# Designing an Antibody Against an Imm1 Family Immunity Protein

How does an antibody grip a surface that is acidic in one place and greasy in the next? That is the problem posed by this target, an Imm1 family immunity protein from *Xanthomonas*. Its carboxylates call for positive charge or hydrogen bonds, its strands offer oily side chains, and a histidine and an arginine add a basic corner. Every structure and outcome here is computed: a structure prediction model judged each sequence change by how it scored the interface, and nothing was measured.

Target sequence: MQGNMIKAIEEVRQGAFAKSFDFDVESLDQCLDAVRRMNGGDRTLISFSVDGLSIMVGGGDGQYVVTMESDELIVNVVNSSASGDEFVEITVGGQACEYPDIYVVGLDQVEAALRHRIFNEEGQDVEYEVIPK
Starting antibody, heavy and light variable domains: VH: DVQLQESGPSLVKPSQTLSLTCSVTGDSKSRVYQSWIRKFPGNRLEYMGYVRGSKRPFYNPSLKSRISITRDTSKNQYYLDLNSVTTEDTATYYCANINSGYWGQGTLVTVSA VL: DIVLTQSPATLSVTPGNSVSLSCRASQSIADFLHWYQQKSHESPRLLIKYAFLLESGIPSRFSGSGSGTDFTLSINSVETEDFGMYFCQQSYYQLYTFGGGTKLEIK

This is the structural model for those sequences.
């Protein structure tokens, strides 16, 4: 069994205040359990960190935005099924913002990105956009 | 599955505008990063540019004064206009959703007097 | 512009043997390197995304590896249907670029 220790930081809000909870995860299932707690309301931000890669998941309740960052680049997960013509309101870290629909993904796409970037699994149907630093 | 089909003239005279249409059928969700790519004689591939949703298109700087890529979402069509062509623009032109790996069959355009 | 240099330009192989094709980038592109196959009179066919992700429907004898500047496409036990051109393409920088190609031919 590969013992990759992934550091997770989950934010929970009470009104204007936020608390962060740091914990370790060892498997994809543990990552997804944390993502499934996201509800688009008081749980709208979680990050995973491993080997200099940071993956931020915002939103919840079936609508997510996923941004990945390393020292060299910033990467967004792209919804290849989106029309590209619409905006979706997503709350991230307690702030509701309009996001282009091409960046709004479902849980299956969050899972595929995590499998690809953290667990190095083949066969993932993923699409990314590099944001120049 | 997504299907892309290029259409337009196969012969264009020098100094004229090359105009091509890409028609997309099937899964309409594959409209992100609608690209044009061309393949020269000798197998060299050149990325020409893309349009992505409602955002401004991106153009290869080597073509920037001559190229226009536009879309008509109601028809699910994408257009390439390349102005002031020369014989060096003779190539097979492809439209593609390049990030998803869907390519049209390509159309050969010859620029000749 | 990011230059992708493919080697060898031509690779002659007997079916059943294994081969490796090289793609070298002029600057680091992390793992934003993709591999295409193009047979005569056909459109490019995406084989591998992001250095090693095998596309659906592509035979498992194809694999990719590499990161940064040096990338390899491997074909284990080449079949007659594999002959044709192979291109690498990068998506790290906004201007996507392609390699010059490797022709895989029989013997």
């Amino acid at each position: 069994m590969q013992g990759n220790m992934i550091k997770a930081i989950e934010e929970v809000r009470q009104g204007a205040f936020a608390k962060s909870f740091d914990f370790d995860v060892e498997s994809l299932d543990q990552c997804l359990d944390a993502v499934r707690r996201m509800n688009g309301g008081d749980r709208t931000l979680i990050s995973f960190s491993v080997d200099g890669l940071s993956i931020m998941v915002g939103g919840g309740d079936g609508q997510y935005v996923v941004t990945m960052e390393s020292d060299e680049l910033i990467v967004n997960v792209v919804n290849s099924s989106a029309s590209g013509d619409e905006f979706v309101e997503i709350t991230v870290g307690g702030q509701a913002c309009e996001y282009p629909d091409i960046y709004v993904v479902g849980l299956d796409q969050v899972e595929a990105a995590l499998r690809h970037r953290i667990f190095n699994e083949e066969g993932q149907d993923v699409e990314y956009e590099v944001i120049p630093k | 599955d997504v299907q892309l089909q290029e259409s337009g003239p196969s012969l264009v005279k020098p100094s004229q505008t090359l105009s091509l249409t890409c028609s997309v059928t099937g899964d309409s969700k594959s409209r992100v990063y609608q690209s044009w790519i061309r393949k020269f004689p000798g197998n060299r591939l050149e990325y020409m540019g893309y349009v992505r949703g409602s955002k401004r298109p991106f153009y290869n700087p080597s073509l920037k004064s001559r190229i226009s890529i536009t879309r008509d979402t109601s028809k699910n069509q994408y257009y390439l206009d390349l102005n002031s062509v020369t014989t060096e623009d003779t190539a097979t032109y492809y439209c593609a959703n390049i990030n998803s790996g869907y390519w049209g069959q390509g159309t050969l355009v010859t620029v000749s007097a | 512009d990011i230059v992708l240099t493919q080697s060898p330009a031509t690779l002659s192989v007997t079916p059943g043997n294994s081969v490796s094709l090289s793609c070298r980038a002029s600057q680091s592109i992390a793992d934003f390197l993709h591999w295409y196959q193009q047979k005569s009179h056909e459109s490019p066919r995406l084989l591998i995304k992001y250095a090693f992700l095998l596309e659906s429907g592509i035979p498992s004898r194809f694999s990719g590896s590499g990161s940064g500047t040096d990338f390899t496409l491997s074909i284990n036990s080449v079949e007659t249907e594999d002959f044709g051109m192979y291109f690498c393409q990068q998506s790290y920088y906004q201007l996507y670029t392609f390699g010059g190609g490797t022709k895989l031919e029989i013997k």

Numbering runs sequentially along each chain. H1 to H3 and L1 to L3 are the binding loops of heavy and light.

In the starting model, heavy R52 and R71 form salt bridges with target E129 and D85, while heavy N99 and S100 hydrogen-bond to E127. Light D31 pairs with R117 and light K49 with D125. Light F32 and Y50 cover the strand residues between them. This antibody is the first template; each mutant is compared with the current template and replaces it only if predicted to bind better.

1. Q: Would you expect heavy R31K/light Y50W, in H1 and L2, to loosen this binder's hold on the target?
A: Yes, it is predicted to loosen greatly, and the template stays. Heavy R31 only brushes target S80. Light Y50 does more, lying against H116, V126 and Y128 and hydrogen-bonding to the backbone of Y128. In the mutant neither residue is placed reliably. Tryptophan's extra bulk may fit poorly, but the paired swaps cannot be separated.

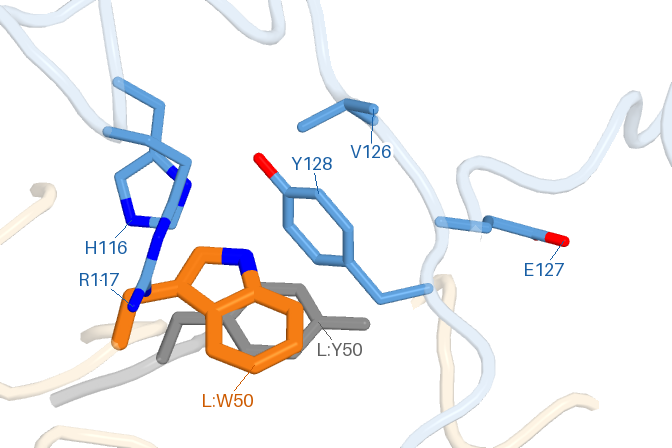
Light Y50W beside target H116, R117, V126, E127 and Y128, with the old side chain gray, the new one orange and the target's residues blue. Dashes in these pictures mark polar contacts in a single prediction; the discussion ignores those that don't recur across predictions.

2. Q: Does light A30E/A51G, in L1 and L2, weaken the interaction between the binder and the target?
A: No, the interaction is predicted to tighten, and this mutant becomes the template. Light A30 makes only slight contact with target L73; E30 lies against L73 and forms a salt bridge with R117. Opposite charges plausibly help here. Position 51 has no steady contact before or after, so its share is unknown. Heavy N99 loses its contacts with E127, so the gain is not uniform.

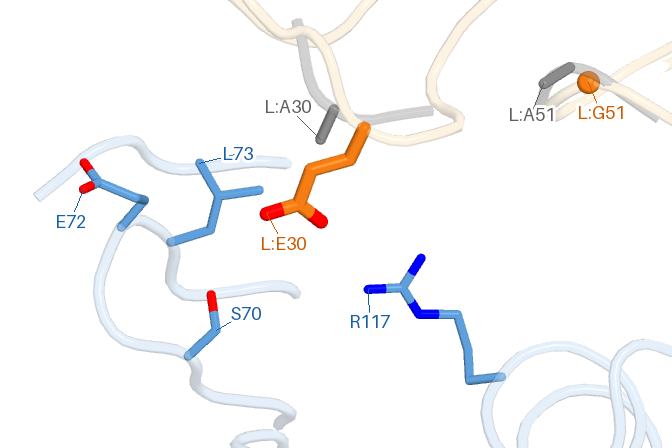
Light A30E and A51G, with target S70, E72, L73 and R117.

3. Q: Statement: heavy R56D/light E30Y, in H2 and L1, would impair recognition of the target. True?
A: Not true; predicted recognition stays steady, and the template is kept. Light Y30 gives up the salt bridge with target R117 but still covers L73, and it gains packing and a hydrogen bond with E72. Tyrosine's ring and hydroxyl may compensate for the lost charge. Heavy position 56 has no steady contact in either version.

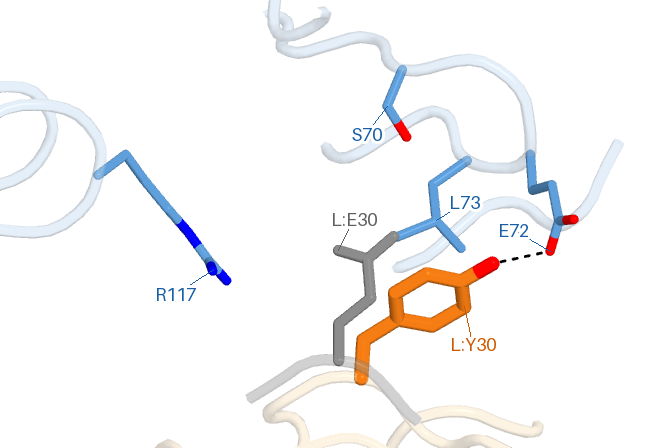
Light E30Y, with target S70, E72, L73 and R117.

4. Q: If heavy Y33R were made in H1, would you call the result a stronger or weaker binder?
A: Weaker, by a wide margin in the prediction, so the template stands. Heavy Y33 lies loosely near target V78, I102 and E129; R33 stays near E129 alone. Arginine's charge might seem suited to E129, yet no salt bridge appears. Losing an aromatic beside greasy residues may matter, but the modelled contacts do not explain so large a drop.

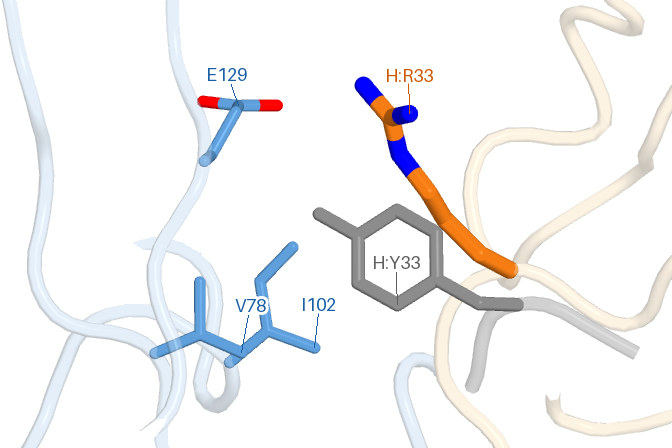
Heavy Y33R, with target V78, I102 and E129.

5. Q: Briefly: light F32S/K49R, in L1 and the framework beside L2, and binding?
A: Impairs it severely, by prediction; the template is unchanged. Light F32 covers target L73, V75 and V130, while K49 forms a salt bridge with D125 and hydrogen-bonds to the backbone of V126. Neither replacement is placed reliably. Serine is small and polar, a poor substitute on a greasy patch, whereas arginine keeps the positive charge. The pair alone cannot divide the blame.

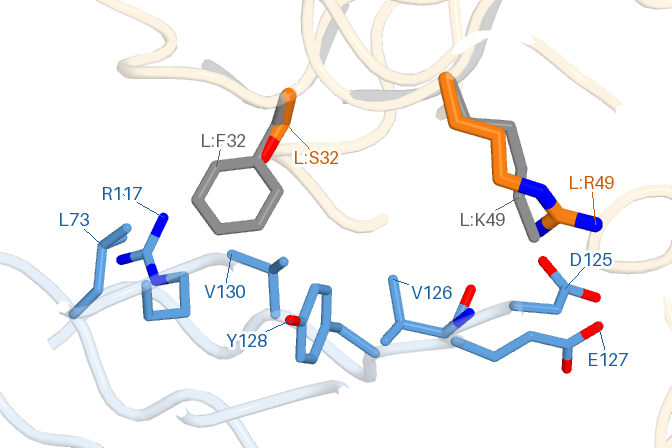
Light F32S and K49R, the mutant laid onto the earlier design's pose, with target L73, R117, D125, V126, E127, Y128 and V130.

6. Q: Would you expect light Y50P, in L2, to loosen this binder's hold on the target?
A: Yes, it is predicted to loosen drastically, and the template remains. This swap stands alone, so the loss belongs to position 50. Y50 covers target H116, V126 and Y128 and hydrogen-bonds to the backbone of Y128; P50 has no reliably modelled contact. Proline has neither an aromatic ring nor a hydroxyl, which probably accounts for much of the damage.

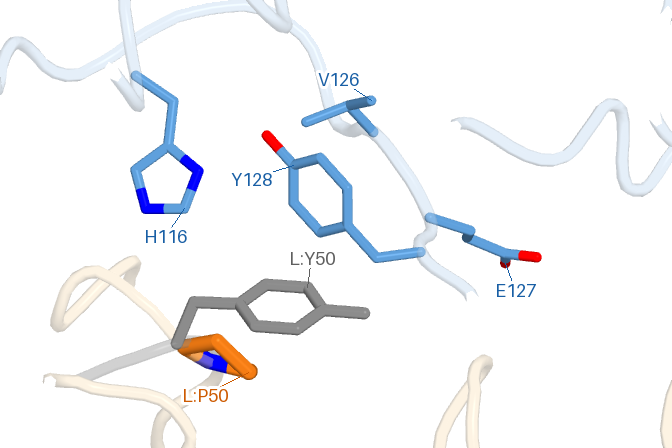
Light Y50P, with target H116, V126, E127 and Y128.

7. Q: Does heavy G53V/light S91T, in H2 and L3, weaken the interaction between the binder and the target?
A: Yes, it weakens the predicted interaction greatly; the template stays. Heavy G53 sits lightly against target S83, G84 and D85, and V53 touches only G84. Light position 91 grazes V130 either way. Elsewhere, heavy R71 loses its salt bridge with D85 and S100 its hydrogen bond to E127. Valine's bulk may disturb the heavy side, but the pairing leaves this open.

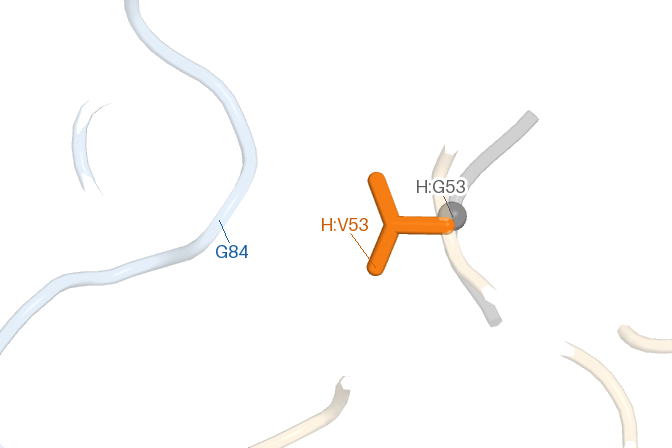
Heavy G53V, the old binder laid onto the new pose, with target G84.

8. Q: Statement: light L54F, in L2, would impair recognition of the target. True?
A: True, predicted recognition would be badly impaired, and the template holds. Yet the local contact grows: L54 merely grazes target E122, while F54 packs against it. An oily ring gives a carboxylate no charge partner, but that does not account for the size of the loss. The contacts leave it unexplained.

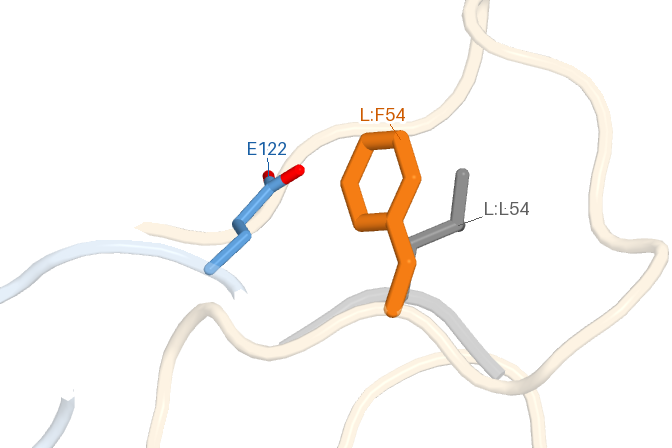
Light L54F, with target E122.

9. Q: If light Y92V were made in L3, would you call the result a stronger or weaker binder?
A: Stronger, by prediction, and it becomes the template. Y92 rests on target L73; V92 moves to V130 and P132. A compact, oily side chain plausibly suits that greasy pair. Elsewhere, light E30 gains a hydrogen bond to S70, and heavy N99 again packs on E127 while S100 loses its hydrogen bond there.

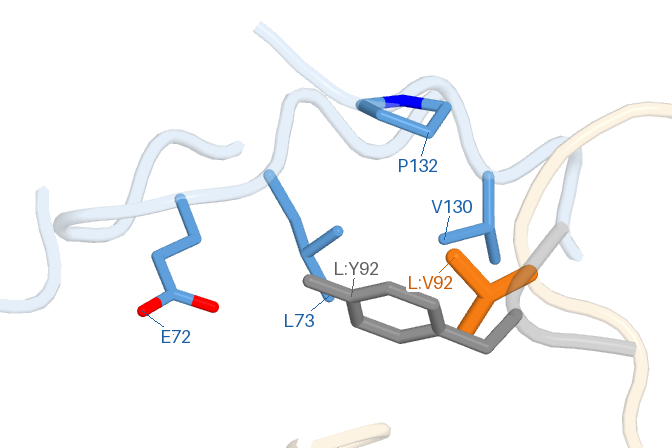
Light Y92V, with target E72, L73, V130 and P132.

10. Q: Briefly: heavy V32A/light Y93F, in H1 and L3, and binding?
A: Improves it, the model predicts, and the pair enters the template. Heavy V32 packs on target I102; A32 instead forms a backbone-to-backbone hydrogen bond with A82, and neighboring Y33 takes up the contact with I102. Light F93 keeps the backbone hydrogen bond with V130 but shifts its packing from P132 to E129. The smaller alanine may let Y33 in, though neither swap can claim the gain alone.

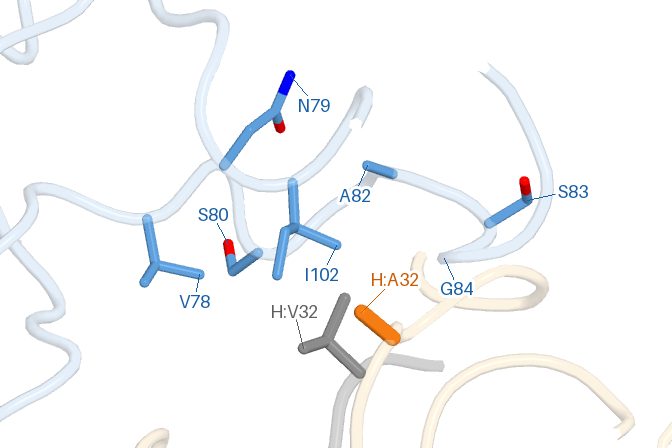
Heavy V32A, with target V78, N79, S80, A82, S83, G84 and I102.

11. Q: Would you expect heavy S54R/N99K, in H2 and H3, to loosen this binder's hold on the target?
A: No, the predicted hold is essentially unchanged, and the template is retained. R54 still hydrogen-bonds with target D85, now through its backbone, and packs on it. K99 keeps packing on E127 and adds a hydrogen bond to the backbone of Y128. But heavy A32 loses its bond with A82, and Y33 and R52 leave I102. Added positive charge suits an acidic surface, yet here gains and losses seem to cancel.

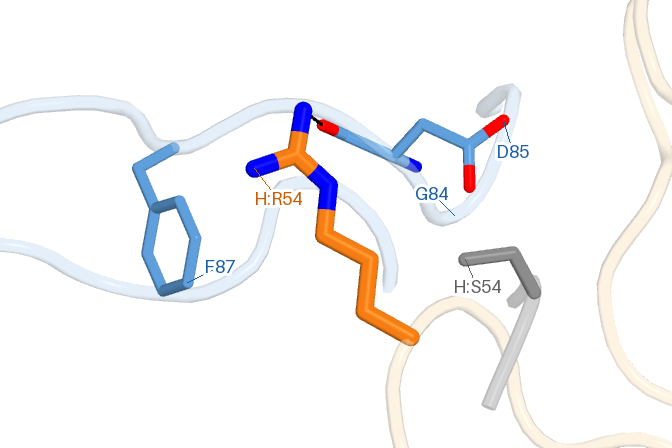
Heavy S54R, the old binder laid onto the new pose, with target G84, D85 and F87.

12. Q: Does heavy S30T/light E30Y, in H1 and L1, weaken the interaction between the binder and the target?
A: Yes, it plainly weakens the predicted interaction; the template stays. Light E30 holds target S70 by a hydrogen bond and R117 by a salt bridge while covering L73. Y30 keeps L73 and adds E72, but loses the other two. Heavy position 30 makes only slight contacts either way. Losing the charge pair may contribute, though the same light swap, in other company, left an earlier template level.

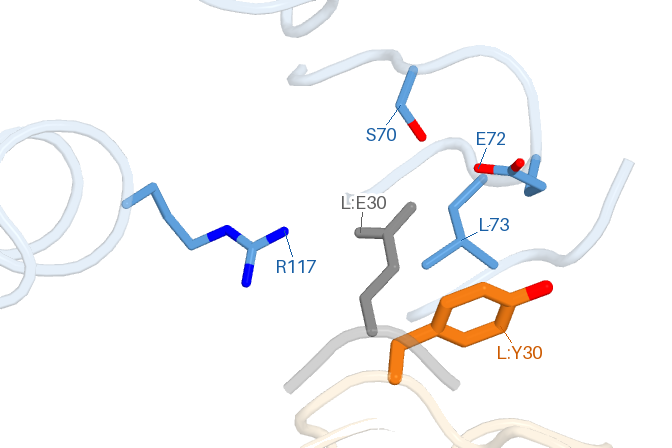
Light E30Y, with target S70, E72, L73 and R117.

13. Q: Statement: light F52Y, in L2, would impair recognition of the target. True?
A: Not true; predicted recognition stays steady, with no change of template. F52 spreads over target H116, N120 and E121. Y52 packs on N120 alone but also hydrogen-bonds to it. The added hydroxyl probably offsets the narrower packing. Light Y50 meanwhile moves its hydrogen bond from the backbone of Y128 to that of V126.

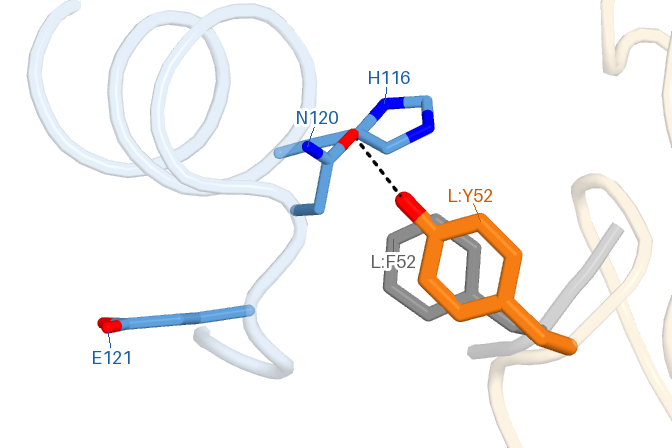
Light F52Y, with target H116, N120 and E121.

14. Q: If heavy R52K/R56L were made, both in H2, would you call the result a stronger or weaker binder?
A: Neither; it is predicted to be comparable, and the template stays. K52 still packs on target I102, and adds a hydrogen bond to Y103 and a salt bridge with E129. L56, having no polar group, drops R56's hydrogen bond to the backbone of G84. Heavy A32 also loses its bond with A82. These changes may balance.

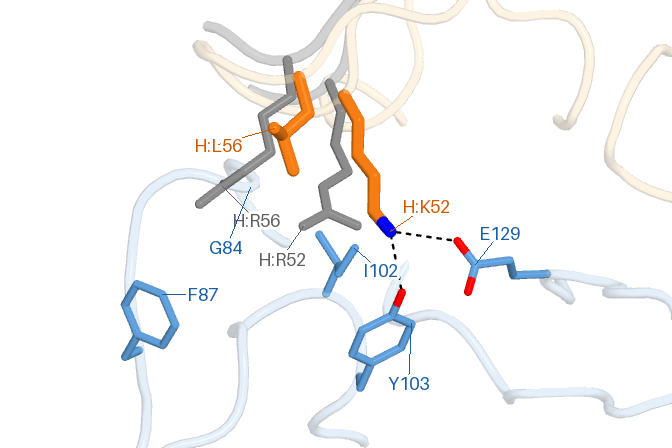
Heavy R52K and R56L, with target G84, F87, I102, Y103 and E129.

15. Q: Briefly: light F32G, in L1, and binding?
A: Impairs it severely, by prediction, so the template is kept. F32 covers target L73, V75, R117, Y128 and V130; G32 has no steady contact at all. Glycine has no side chain to fill that greasy space, the likely main cause. Light E30 also loses its salt bridge with R117. As a lone swap, this ties the loss to position 32.

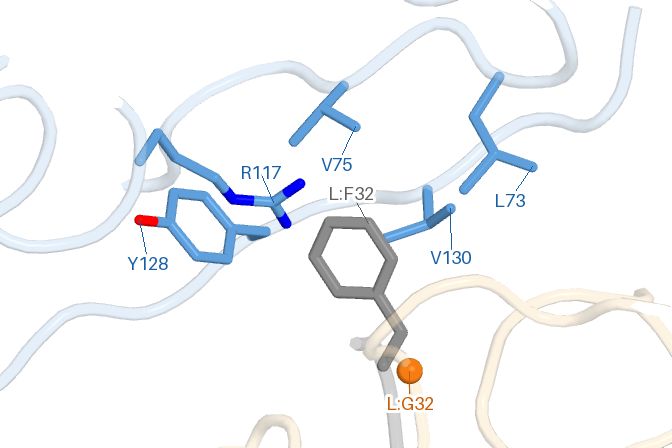
Light F32G, with target L73, V75, R117, Y128 and V130.

16. Q: Would you expect light L54K/F93H, in L2 and L3, to loosen this binder's hold on the target?
A: No, it is predicted to tighten, and the pair is carried forward. K54 keeps its backbone hydrogen bond to target E122. H93 keeps the one with V130, still packs on E129 and now packs on V130 too. Polar or positive side chains plausibly suit these acidic neighbors, although no new salt bridge forms at either position. Heavy R71 regains its salt bridge with D85, while Y33 leaves I102. The credit stays shared.

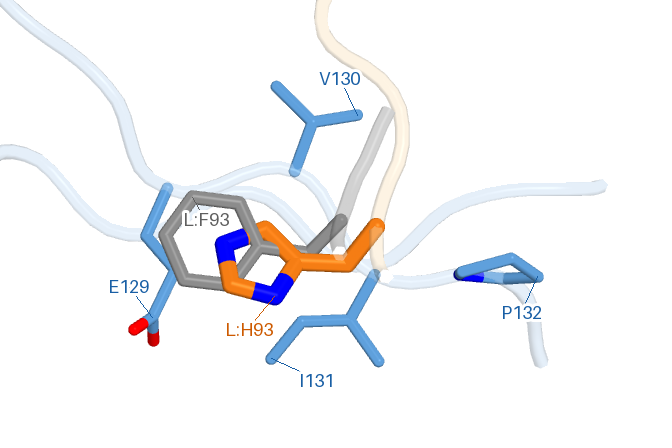
Light F93H, with target E129, V130, I131 and P132.

This last mutant is the best design overall, predicted to bind far better than the starting antibody. It carries heavy V32A and light A30E/A51G/L54K/Y92V/Y93H.

Final design: VH: DVQLQESGPSLVKPSQTLSLTCSVTGDSKSRAYQSWIRKFPGNRLEYMGYVRGSKRPFYNPSLKSRISITRDTSKNQYYLDLNSVTTEDTATYYCANINSGYWGQGTLVTVSA VL: DIVLTQSPATLSVTPGNSVSLSCRASQSIEDFLHWYQQKSHESPRLLIKYGFLKESGIPSRFSGSGSGTDFTLSINSVETEDFGMYFCQQSVHQLYTFGGGTKLEIK

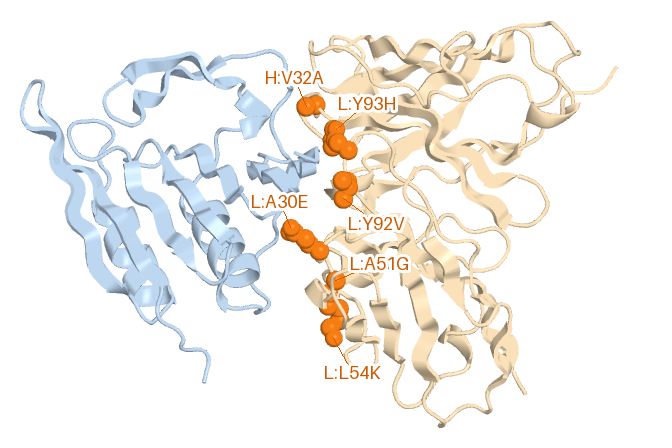
The whole final complex, target pale blue and binder pale orange, with side chains that differ from the start shown as orange spheres.

What, then, does this target want from a binder? The predictions favor a light chain that carries much of the interface. Position 32 needs a large aromatic over L73, V75 and V130: glycine alone is costly, and serine fares badly in a pair. Position 50 favors tyrosine; proline alone is harmful, and tryptophan fails in company. Position 92 favors compact, oily valine against V130 and P132. At position 30, glutamate can pair with R117, but tyrosine gives mixed results, so that charge looks useful rather than essential. Position 52 accepts phenylalanine or tyrosine. At 54, avoid phenylalanine; lysine arrives only alongside histidine at 93, so their separate merits are unknown. Lysine at 49 suits D125, but arginine there was never tested alone.

On the heavy chain, keep tyrosine at 33 and avoid arginine. Position 52 favors a positive side chain near E129, with arginine and lysine looking interchangeable, though lysine was tested only in a pair. R71 can meet D85, and N99 and S100 can serve E127. Alanine at 32 came with a gain it shares with a light swap. Be wary of valine at 53, though its partner swap clouds that verdict. Above all, match charge to the acidic rim and oily bulk to the strands, and do not assume that one more contact means a better binder.